# Substitutions in an antibody Fv against Cas2

The target is CRISPR-associated endoribonuclease Cas2.

Target sequence: MLTVITYDVNTEDPAGQRRLRKVARHCVNYGQRVQNSVFECVADAAEMVRIKNKLVELIDPEKDSLRFYYLGNKYQTKIEHVGAKPTYEAEGFLAL

Starting Fv: VH: EVQLVESGAEVKKPGSSVKVSCKASGDIDPGFNISWVRQAPGQGLEWMGGIVLRLGRTNYAQKFQGRVTITADESTSTAYMELSSLRSEDTAVYYCARLPSTSTVGSEGGDDGAVWGQGTTVTVSS VL: QSALTQPASVSGSLGQSVTISCTGSSSDVDAYDEISWYQQHPGKAPNLMIYDTKRASGVSNRFSGSKSGNTASLTISGLQAEDEADYYCSSEPESTYHVFGGGTKLTVL

The predicted pose of the binder on its target:
């Protein structure tokens, strides 16, 4: 199942910059970065609960936000990419 | 409990390549990252690179860029490290390891620890 | 590029305390937020002692980790002969990218 994870972390201070780094560091082990603050994650329901619970722990709910979009198993037709600069190259995984 | 088992010792000539395997067994997390760390005789630990086993995502230390290739076979839970253009300075013990990270630390405290392979001795001699 | 600097050696007497430092070379303090400490005896793989100031499972409470700014410290109290080993710090400055310090040889006198 594919889940799209988006995050908006307040980085106005060093503590927020640290939270952003940890959120991204967590996501990189489970998914593909497709935009600066957007990951695509393929996991089952139990795995996704664990991934989500850690992300919720890492953010400050007074300053930050997380969004989870559950696209299911037939997700390939629900995604369209337009543009010449794929964010995948920033992480070195475009060839996947 | 996770275990990492590496392939056997190798003796190589300068200019050749070596490929070391690392098989993971036990409860393998989907975000499992295998690192390769080497240690020359009397020297410190050097991180060479790593791979996320399920995703195939790699990172390499700048020193090894262009000479090291790390791959994975998810169906066998095995990572491979290939080092090319061998020199005598590449004589070392090569470890695979799962290093601790933000993802491996549970919300209830403590970490799952690090897991190290037994090490593979690679000797480069003419 | 991040680097971790450790003293080449430290020594201490049986029953005393010793502290090993690990200092990041970058002014980006966040790159050194989660420092790990490893103990390595001759001929063996490294063994995790501390992750982000917390002891790994089964590690004696004689071992403690702390950090201040870009410097992490490993303190070993009540030194025992078996504590004589090499000690390495490590960090993850970028996602899935790791760095080791140069190592510190601890001699127990």
């Amino acid at each position: 199942m594919l889940t799209v994870i988006t995050y908006d972390v307040n980085t106005e201070d060093p503590a927020g910059q640290r939270r952003l780094r940890k959120v991204a560091r967590h996501c990189v082990n489970y998914g593909q970065r497709v935009q600066n603050s957007v990951f695509e994650c393929v996991a089952d329901a139990a795995e996704m609960v664990r991934i989500k619970n850690k992300l919720v722990e890492l953010i400050d709910p007074e300053k930050d936000s997380l969004r989870f979009y559950y696209l299911g198993n037939k997700y390939q037709t629900k995604i369209e990419h337009v543009g010449a600069k794929p964010t995948y190259e920033a992480e070195g995984f475009l060839a996947l | 409990e996770v275990q990492l088992v590496e392939s056997g010792a190798e003796v190589k000539k300068p200019g050749s390549s070596v490929k070391v395997s690392c098989k993971a067994s036990g409860d393998i997390d989907p975000g499992f990252n295998i690192s390769w760390v080497r240690q020359a005789p009397g020297q410190g630990l050097e991180w060479m690179g790593g791979i996320v086993l399920r995703l195939g995502r790699t990172n390499y230390a700048q020193k090894f860029q262009g000479r090291v290739t790390i791959t994975a076979d998810e169906s066998t839970s095995t990572a491979y490290m290939e080092l090319s253009s061998l020199r005598s300075e590449d004589t070392a013990v090569y470890y695979c390891a799962r290093l601790p990270s933000t993802s491996t630390v549970g919300s209830e405290g403590g970490d799952d620890g690090a897991v190290w392979g037994q090490g593979t001795t690679v000797t480069v001699s003419s | 590029q991040s680097a971790l600097t450790q003293p080449a050696s430290v020594s201490g007497s049986l029953g005393q305390s010793v502290t090993i430092s690990c200092t990041g070379s970058s002014s980006d303090v966040d790159a050194y937020d989660e420092i790990s400490w490893y103990q390595q005896h001759p001929g063996k793989a490294p063994n995790l002692m501390i992750y982000d100031t917390k002891r790994a499972s089964g590690v004696s409470n004689r071992f403690s980790g702390s950090k201040s700014g870009n410097t992490a410290s490993l303190t070993i109290s009540g030194l025992q002969a078996e504590d004589e080993a090499d000690y390495y710090c490590s960090s993850e400055p970028e996602s899935t990218y790791h760095v080791f310090g140069g190592g510190t040889k601890l001699t127990v006198l």

All structures and binding changes here are computational predictions, not observations. Each chain is numbered sequentially; H: and L: mark the binder's heavy and light chains, and unprefixed residues are the target's.

## E to W at position L:34, E to Q at position L:92

L:E34 in CDR-L1 forms salt bridges with K22 and R25, while the L:E92 backbone in CDR-L3 hydrogen-bonds to R25. Can these substitutions be regarded as beneficial?

No, they are predicted to be detrimental, and the starting design stays. No reliable pose emerges, but removing acids beside basic residues is a plausible cost.

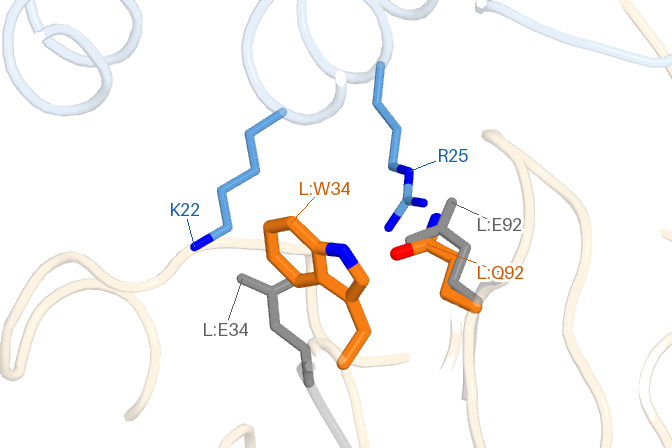
Substitutions L:34 to W and L:92 to Q near K22 and R25, with old side chains gray, new ones orange and target residues blue. Throughout, dashed lines are the polar contacts of just the one model drawn; some don't hold up in repeat predictions, and the text doesn't count them.

## N to V at position H:33

H:N33 in CDR-H1 only grazes N29. With valine, is binding tightened or loosened?

Tightened, the model suggests, making this the best design so far. Valine also just grazes N29, but H:R57 and L:S95 gain hydrogen bonds to it, so the benefit may be indirect. L:E34 loses its R25 salt bridge.

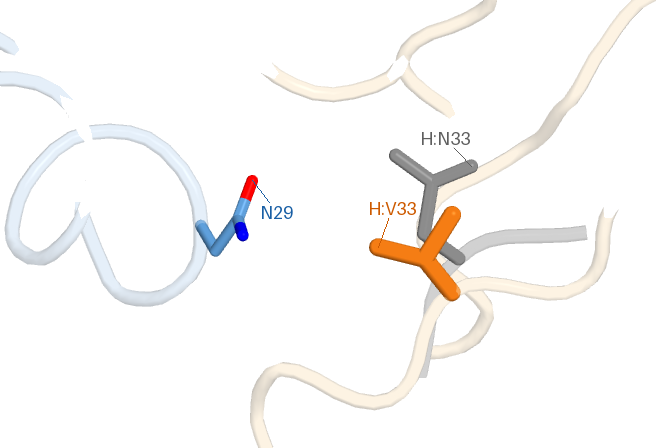
Substitution H:33 to V near N29.

## R to Y at position H:54, T to D at position H:102

H:R54 in CDR-H2 pairs with E47. H:T102 in CDR-H3 rests against K22 and L58, its backbone bonding to K54. Does this mutant bind less or more avidly than the best design so far?

Far less avidly, by prediction. Aspartate gains a salt bridge to R25 but leaves L58, and tyrosine finds no lasting contact. Losing the E47 pairing or placing charge near leucine could be responsible.

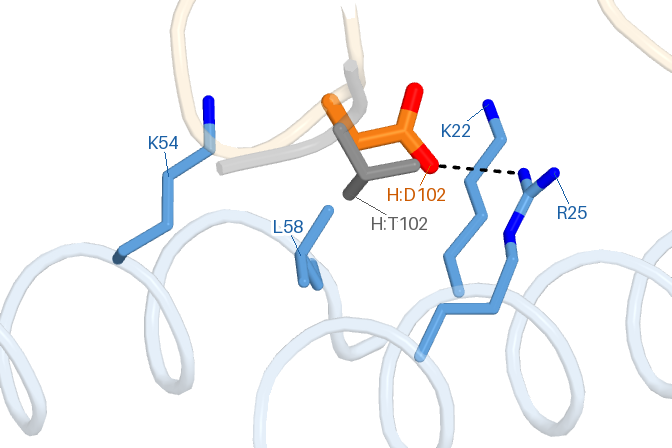
Substitution H:102 to D among K22, R25, K54 and L58.

## Y to N at position L:97

L:Y97 in CDR-L3 has no stable target contact. Is asparagine beneficial here?

No, it is modelled as detrimental. Asparagine makes no stable contact either, so the contacts leave this unexplained.

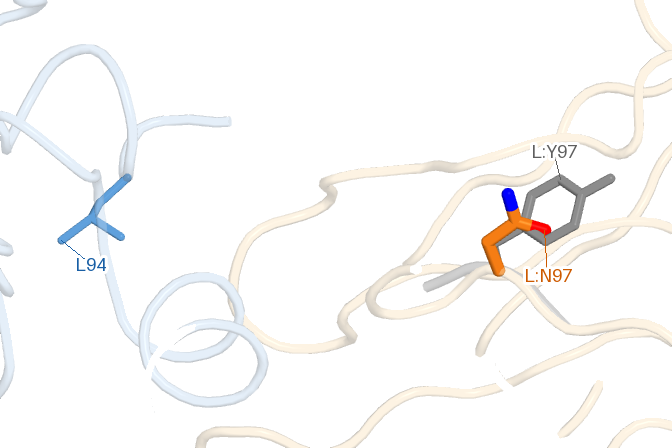
Substitution L:97 to N with the target's L94.

## D to M at position H:29, S to Y at position H:103

H:D29 in CDR-H1 hydrogen-bonds to Y30, and H:S103 in CDR-H3 to H26. Do these substitutions tighten or loosen binding?

Seemingly neither, in the model, so they are not kept. Methionine lies against R50 and K54, and tyrosine against H26; new packing may offset the lost hydrogen bonds.

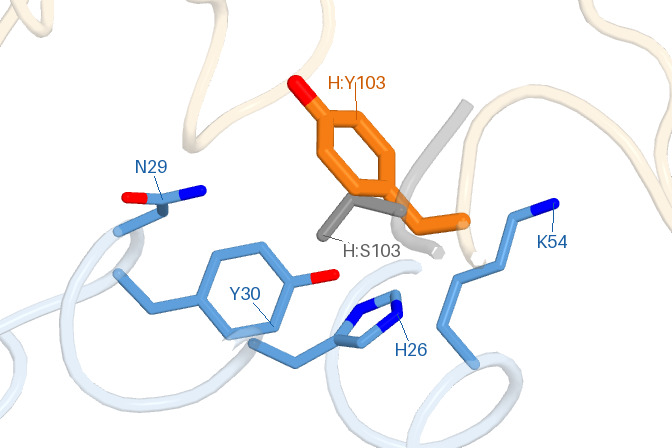
Substitution H:103 to Y among H26, N29, Y30 and K54.

## D to G at position L:30, P to L at position L:93

L:D30 in CDR-L1 forms a salt bridge with R21, and the L:P93 backbone in CDR-L3 bonds to R25. Does this mutant bind less or more avidly?

More avidly, as computed, and both substitutions carry forward. The new residues only brush the target, but L:D33 gains a salt bridge to R25, H:S103 bonds to N29 and L:E94 meets F93. The loops may settle more favorably.

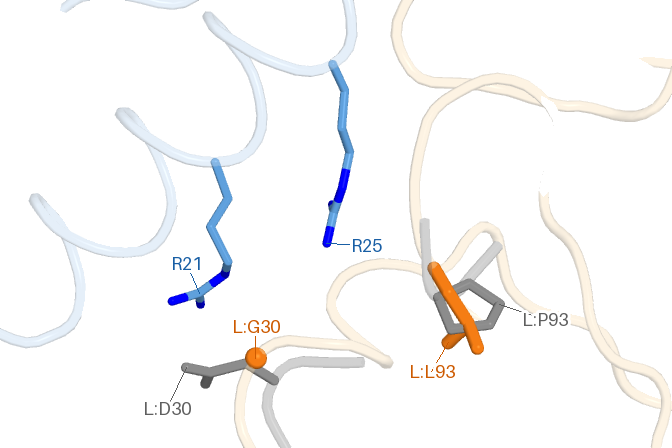
Substitutions L:30 to G and L:93 to L near R21 and R25.

## G to N at position H:106, E to W at position L:92

H:G106 in CDR-H3 skims K54 and E57, while L:E92 now leans on R25. Can this pair be considered beneficial?

No, it is predicted to be detrimental. Tryptophan contacts R25 and H26, asparagine holds nothing steadily, and the pose shifts. H:D29 and H:P30 lose Y30, perhaps because added bulk displaces the binder.

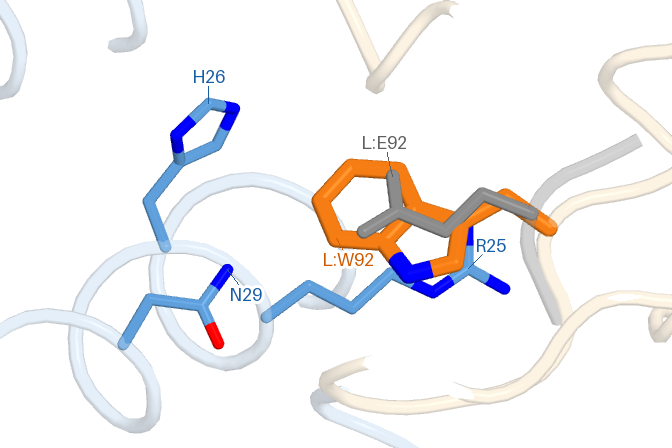
Substitution L:92 to W near R25, H26 and N29.

## V to T at position H:52

H:V52 in CDR-H2 sits against N29. With threonine, is binding tightened or loosened?

Neither, by the look of the prediction, so valine stays. The similarly sized threonine eases away from N29, while H:R57 gains a possibly compensating bond to the G31 backbone.

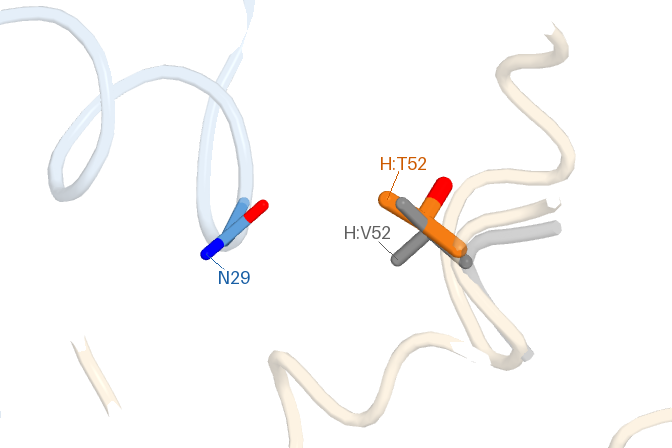
Substitution H:52 to T near N29.

## S to D at position H:107, G to A at position L:30

The H:S107 backbone in CDR-H3 bonds to E57, and L:G30 grazes R21 and R25. Does this mutant bind less or more avidly?

Equally avidly, in the model, and it is set aside. Alanine remains peripheral. Aspartate loses the bond and puts a like charge near E57, apparently at little net cost.

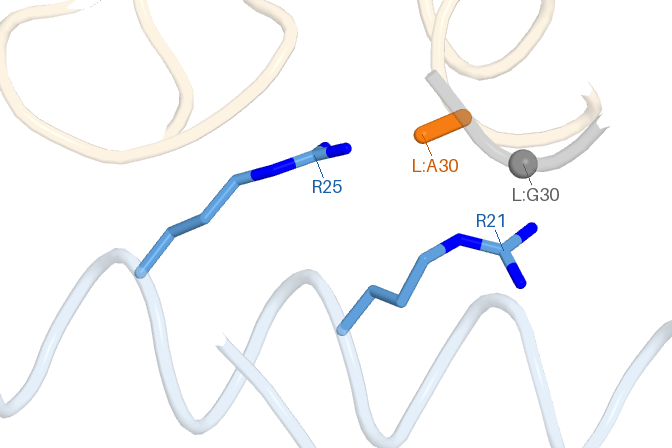
Substitution L:30 to A near R21 and R25.

## V to D at position H:105, E to D at position L:94

The H:V105 backbone in CDR-H3 bonds to K54, and L:E94 in CDR-L3 rests on F93. Are aspartates beneficial here?

No, they are computed to be detrimental. Both contacts disappear, with L:D94 just brushing R25. Aspartate may unsettle the heavy-chain loop or be too short to reach F93.

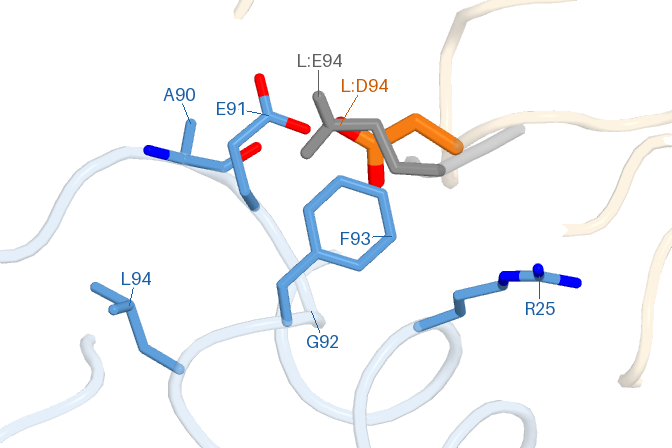
Substitution L:94 to D near R25, G92 and F93.

## P to L at position H:30, D to L at position L:33

H:P30 in CDR-H1 contacts Y30 and E47. L:D33 in CDR-L1 holds R18 and forms salt bridges with R21 and R25. Do leucines tighten or loosen binding?

They loosen it, the model suggests. H:L30 keeps proline's partners, but L:L33 scarcely reaches the arginines, making the lost charge the likelier cause.

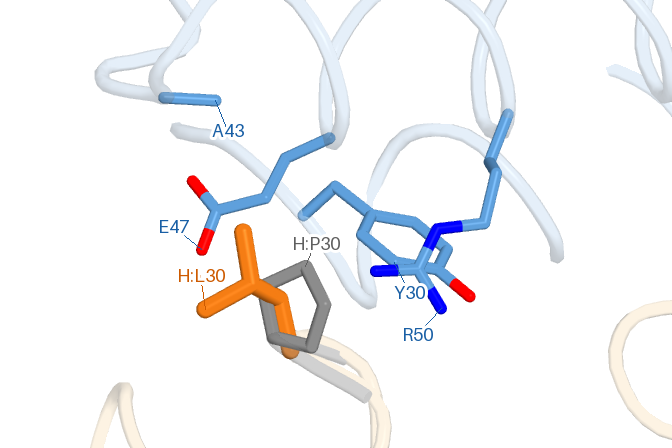
Substitution H:30 to L near Y30, A43, E47 and R50.

## S to Y at position H:103, V to Y at position H:105

H:S103 hydrogen-bonds to H26 and N29, and the H:V105 backbone to K54. Does this mutant bind less or more avidly?

Less avidly, by prediction. H:Y103 lies against H26 and K54, while H:Y105 has no lasting partner. The rings probably fail to repay the lost hydrogen bonds.

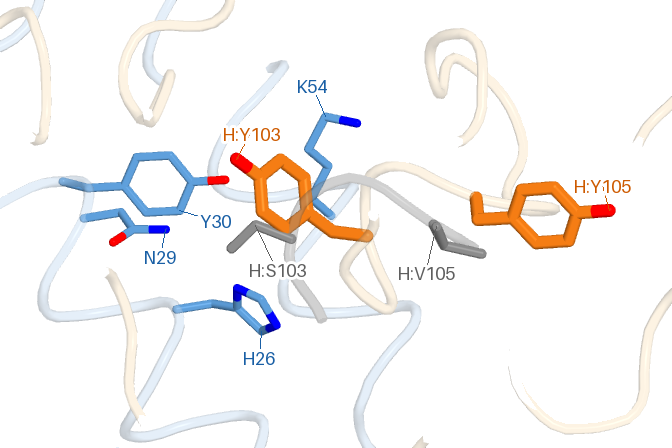
Substitutions H:103 and H:105 to Y near H26, N29, Y30 and K54, with the old binder laid onto the new pose.

## T to V at position H:102, E to V at position L:94

H:T102 contacts K22, K54 and L58, and L:E94 contacts F93. Can valines be regarded as beneficial?

Yes, they are predicted to be beneficial, and both carry forward. H:V102 gives up the K54 backbone bond but nestles among K22, R25, H26 and L58; H:V102's extra methyl, in place of a hydroxyl, plausibly suits their nonpolar parts. L:V94 only skims R25 and G92, while L:E34 and L:E92 gain salt bridges to R25. Neither substitution can be credited alone.

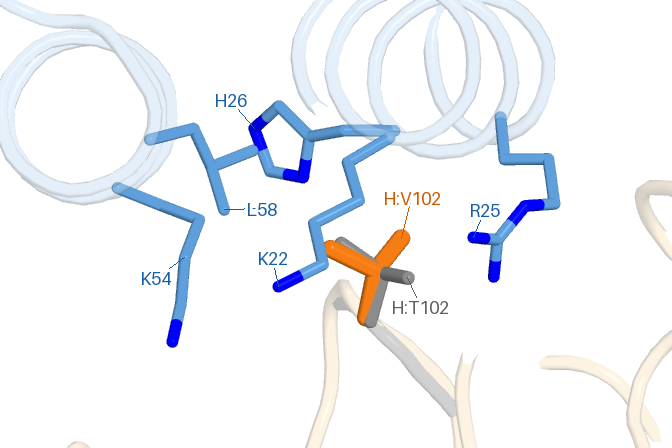
Substitution H:102 to V among K22, R25, H26, K54 and L58.

## V to Q at position H:102, Y to W at position L:97

H:V102 occupies that same niche, and L:Y97 now rests on F93. With these substitutions, is binding tightened or loosened?

Greatly loosened, in the model. Glutamine keeps K22 and regains the K54 backbone bond but leaves R25, H26 and L58; tryptophan loses F93. Poorer packing at either site may explain it.

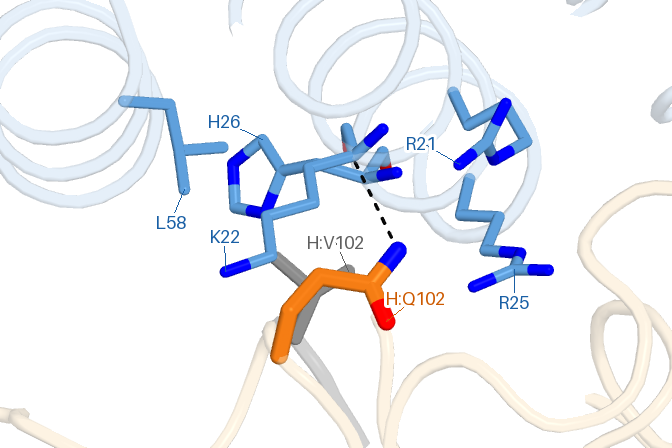
Substitution H:102 to Q among R21, K22, R25, H26 and L58.

## P to S at position H:30, V to D at position L:94

H:P30 lies against Y30 and E47, while L:V94 grazes R25 and G92. Does this mutant bind less or more avidly than the best design so far?

Less avidly, as computed. Serine hydrogen-bonds to E47, but both it and H:S103 lose Y30; aspartate merely brushes V28. Reduced packing around Y30 may contribute.

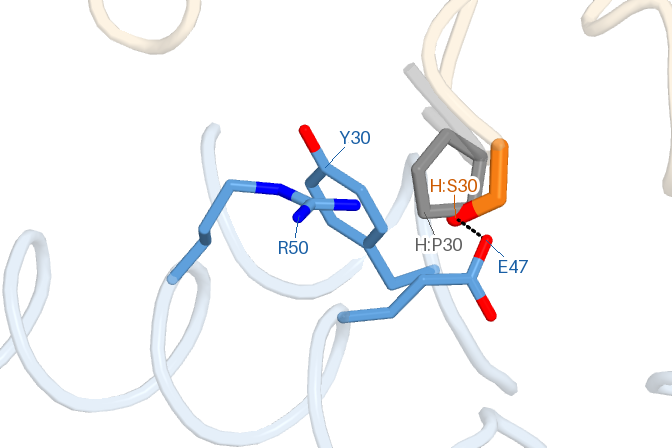
Substitution H:30 to S near Y30, E47 and R50.

## L to P at position L:93

L:L93 hardly contacts R25. Is restoring proline beneficial?

No, it is predicted to be inconsequential, and leucine stays. The backbone bond to R25 returns, while H:S103 loses its bond to N29. This hints that glycine at L:30 mattered more in their earlier pairing.

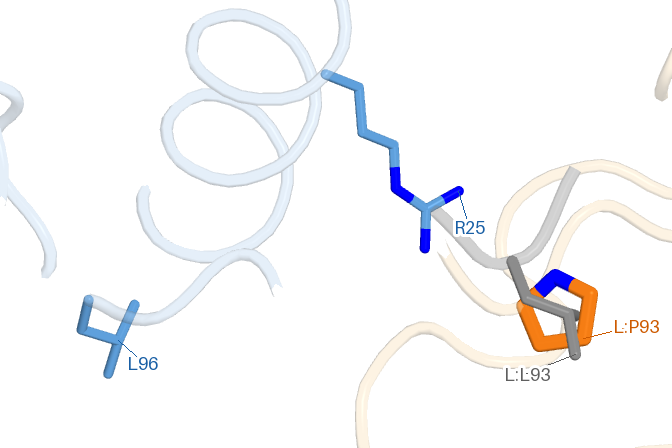
Substitution L:93 to P near the target's R25 and L96.

## S to Q at position H:103, D to V at position L:52

H:S103 bonds to H26 and N29 and touches Y30; L:D52 in CDR-L2 pairs with R18. Do these substitutions tighten or loosen binding?

They loosen it greatly, by prediction. Without a dependable pose, crowding at H:103 and the loss of an acid beside R18 remain only possible explanations.

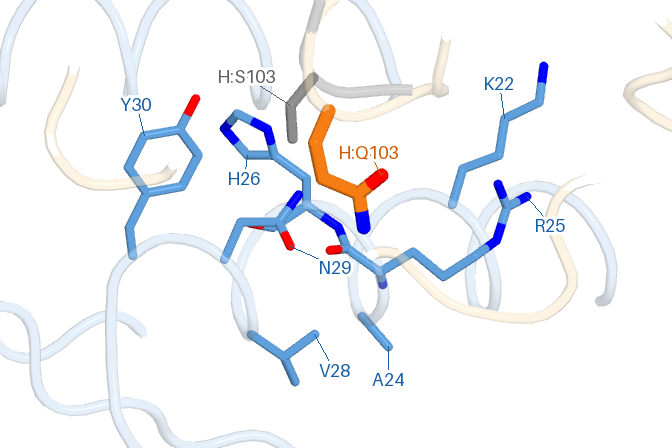
Substitution H:103 to Q near H26, N29 and Y30, with the mutant laid onto the earlier design's pose.

## The final design and what Cas2 wants

The best design overall carries H:V33, H:V102, L:G30, L:L93 and L:V94, and is predicted to bind far better than the start, with a confidently modelled interface.

Final Fv: VH: EVQLVESGAEVKKPGSSVKVSCKASGDIDPGFVISWVRQAPGQGLEWMGGIVLRLGRTNYAQKFQGRVTITADESTSTAYMELSSLRSEDTAVYYCARLPSVSTVGSEGGDDGAVWGQGTTVTVSS VL: QSALTQPASVSGSLGQSVTISCTGSSSDVGAYDEISWYQQHPGKAPNLMIYDTKRASGVSNRFSGSKSGNTASLTISGLQAEDEADYYCSSELVSTYHVFGGGTKLTVL

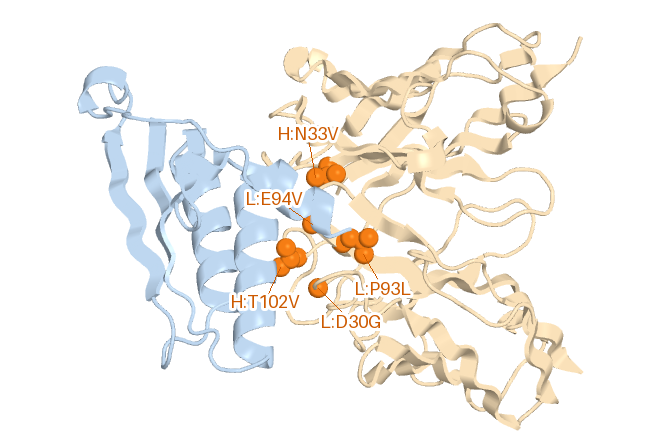
The final complex, with Cas2 pale blue, the binder pale orange and side chains that differ from the start as orange spheres.

The predictions favor acids at L:33, L:34, L:52 and L:92, facing the basic helical residues R18, R21, K22 and R25, and a positive H:R54 opposite E47. The acid at L:30 appears dispensable.

In CDR-H3 they favor compact side chains: nonpolar valine at H:102, hydrogen-bonding serine at H:103, and valine at H:105, whose backbone holds K54. H:D29, H:P30 and H:L55 surround Y30, while H:R57 and L:S95 meet V28. Single substitutions support valine at H:33 and tyrosine at L:97 over asparagine.

They disfavor swapping the central light-chain acids for hydrophobic residues, charged or longer polar residues at H:102, aspartate or tyrosine at H:105, and aspartate at L:94. Extra bulk at H:103 brings no predicted gain. Most of these preferences come from paired substitutions, so each position's share remains an inference.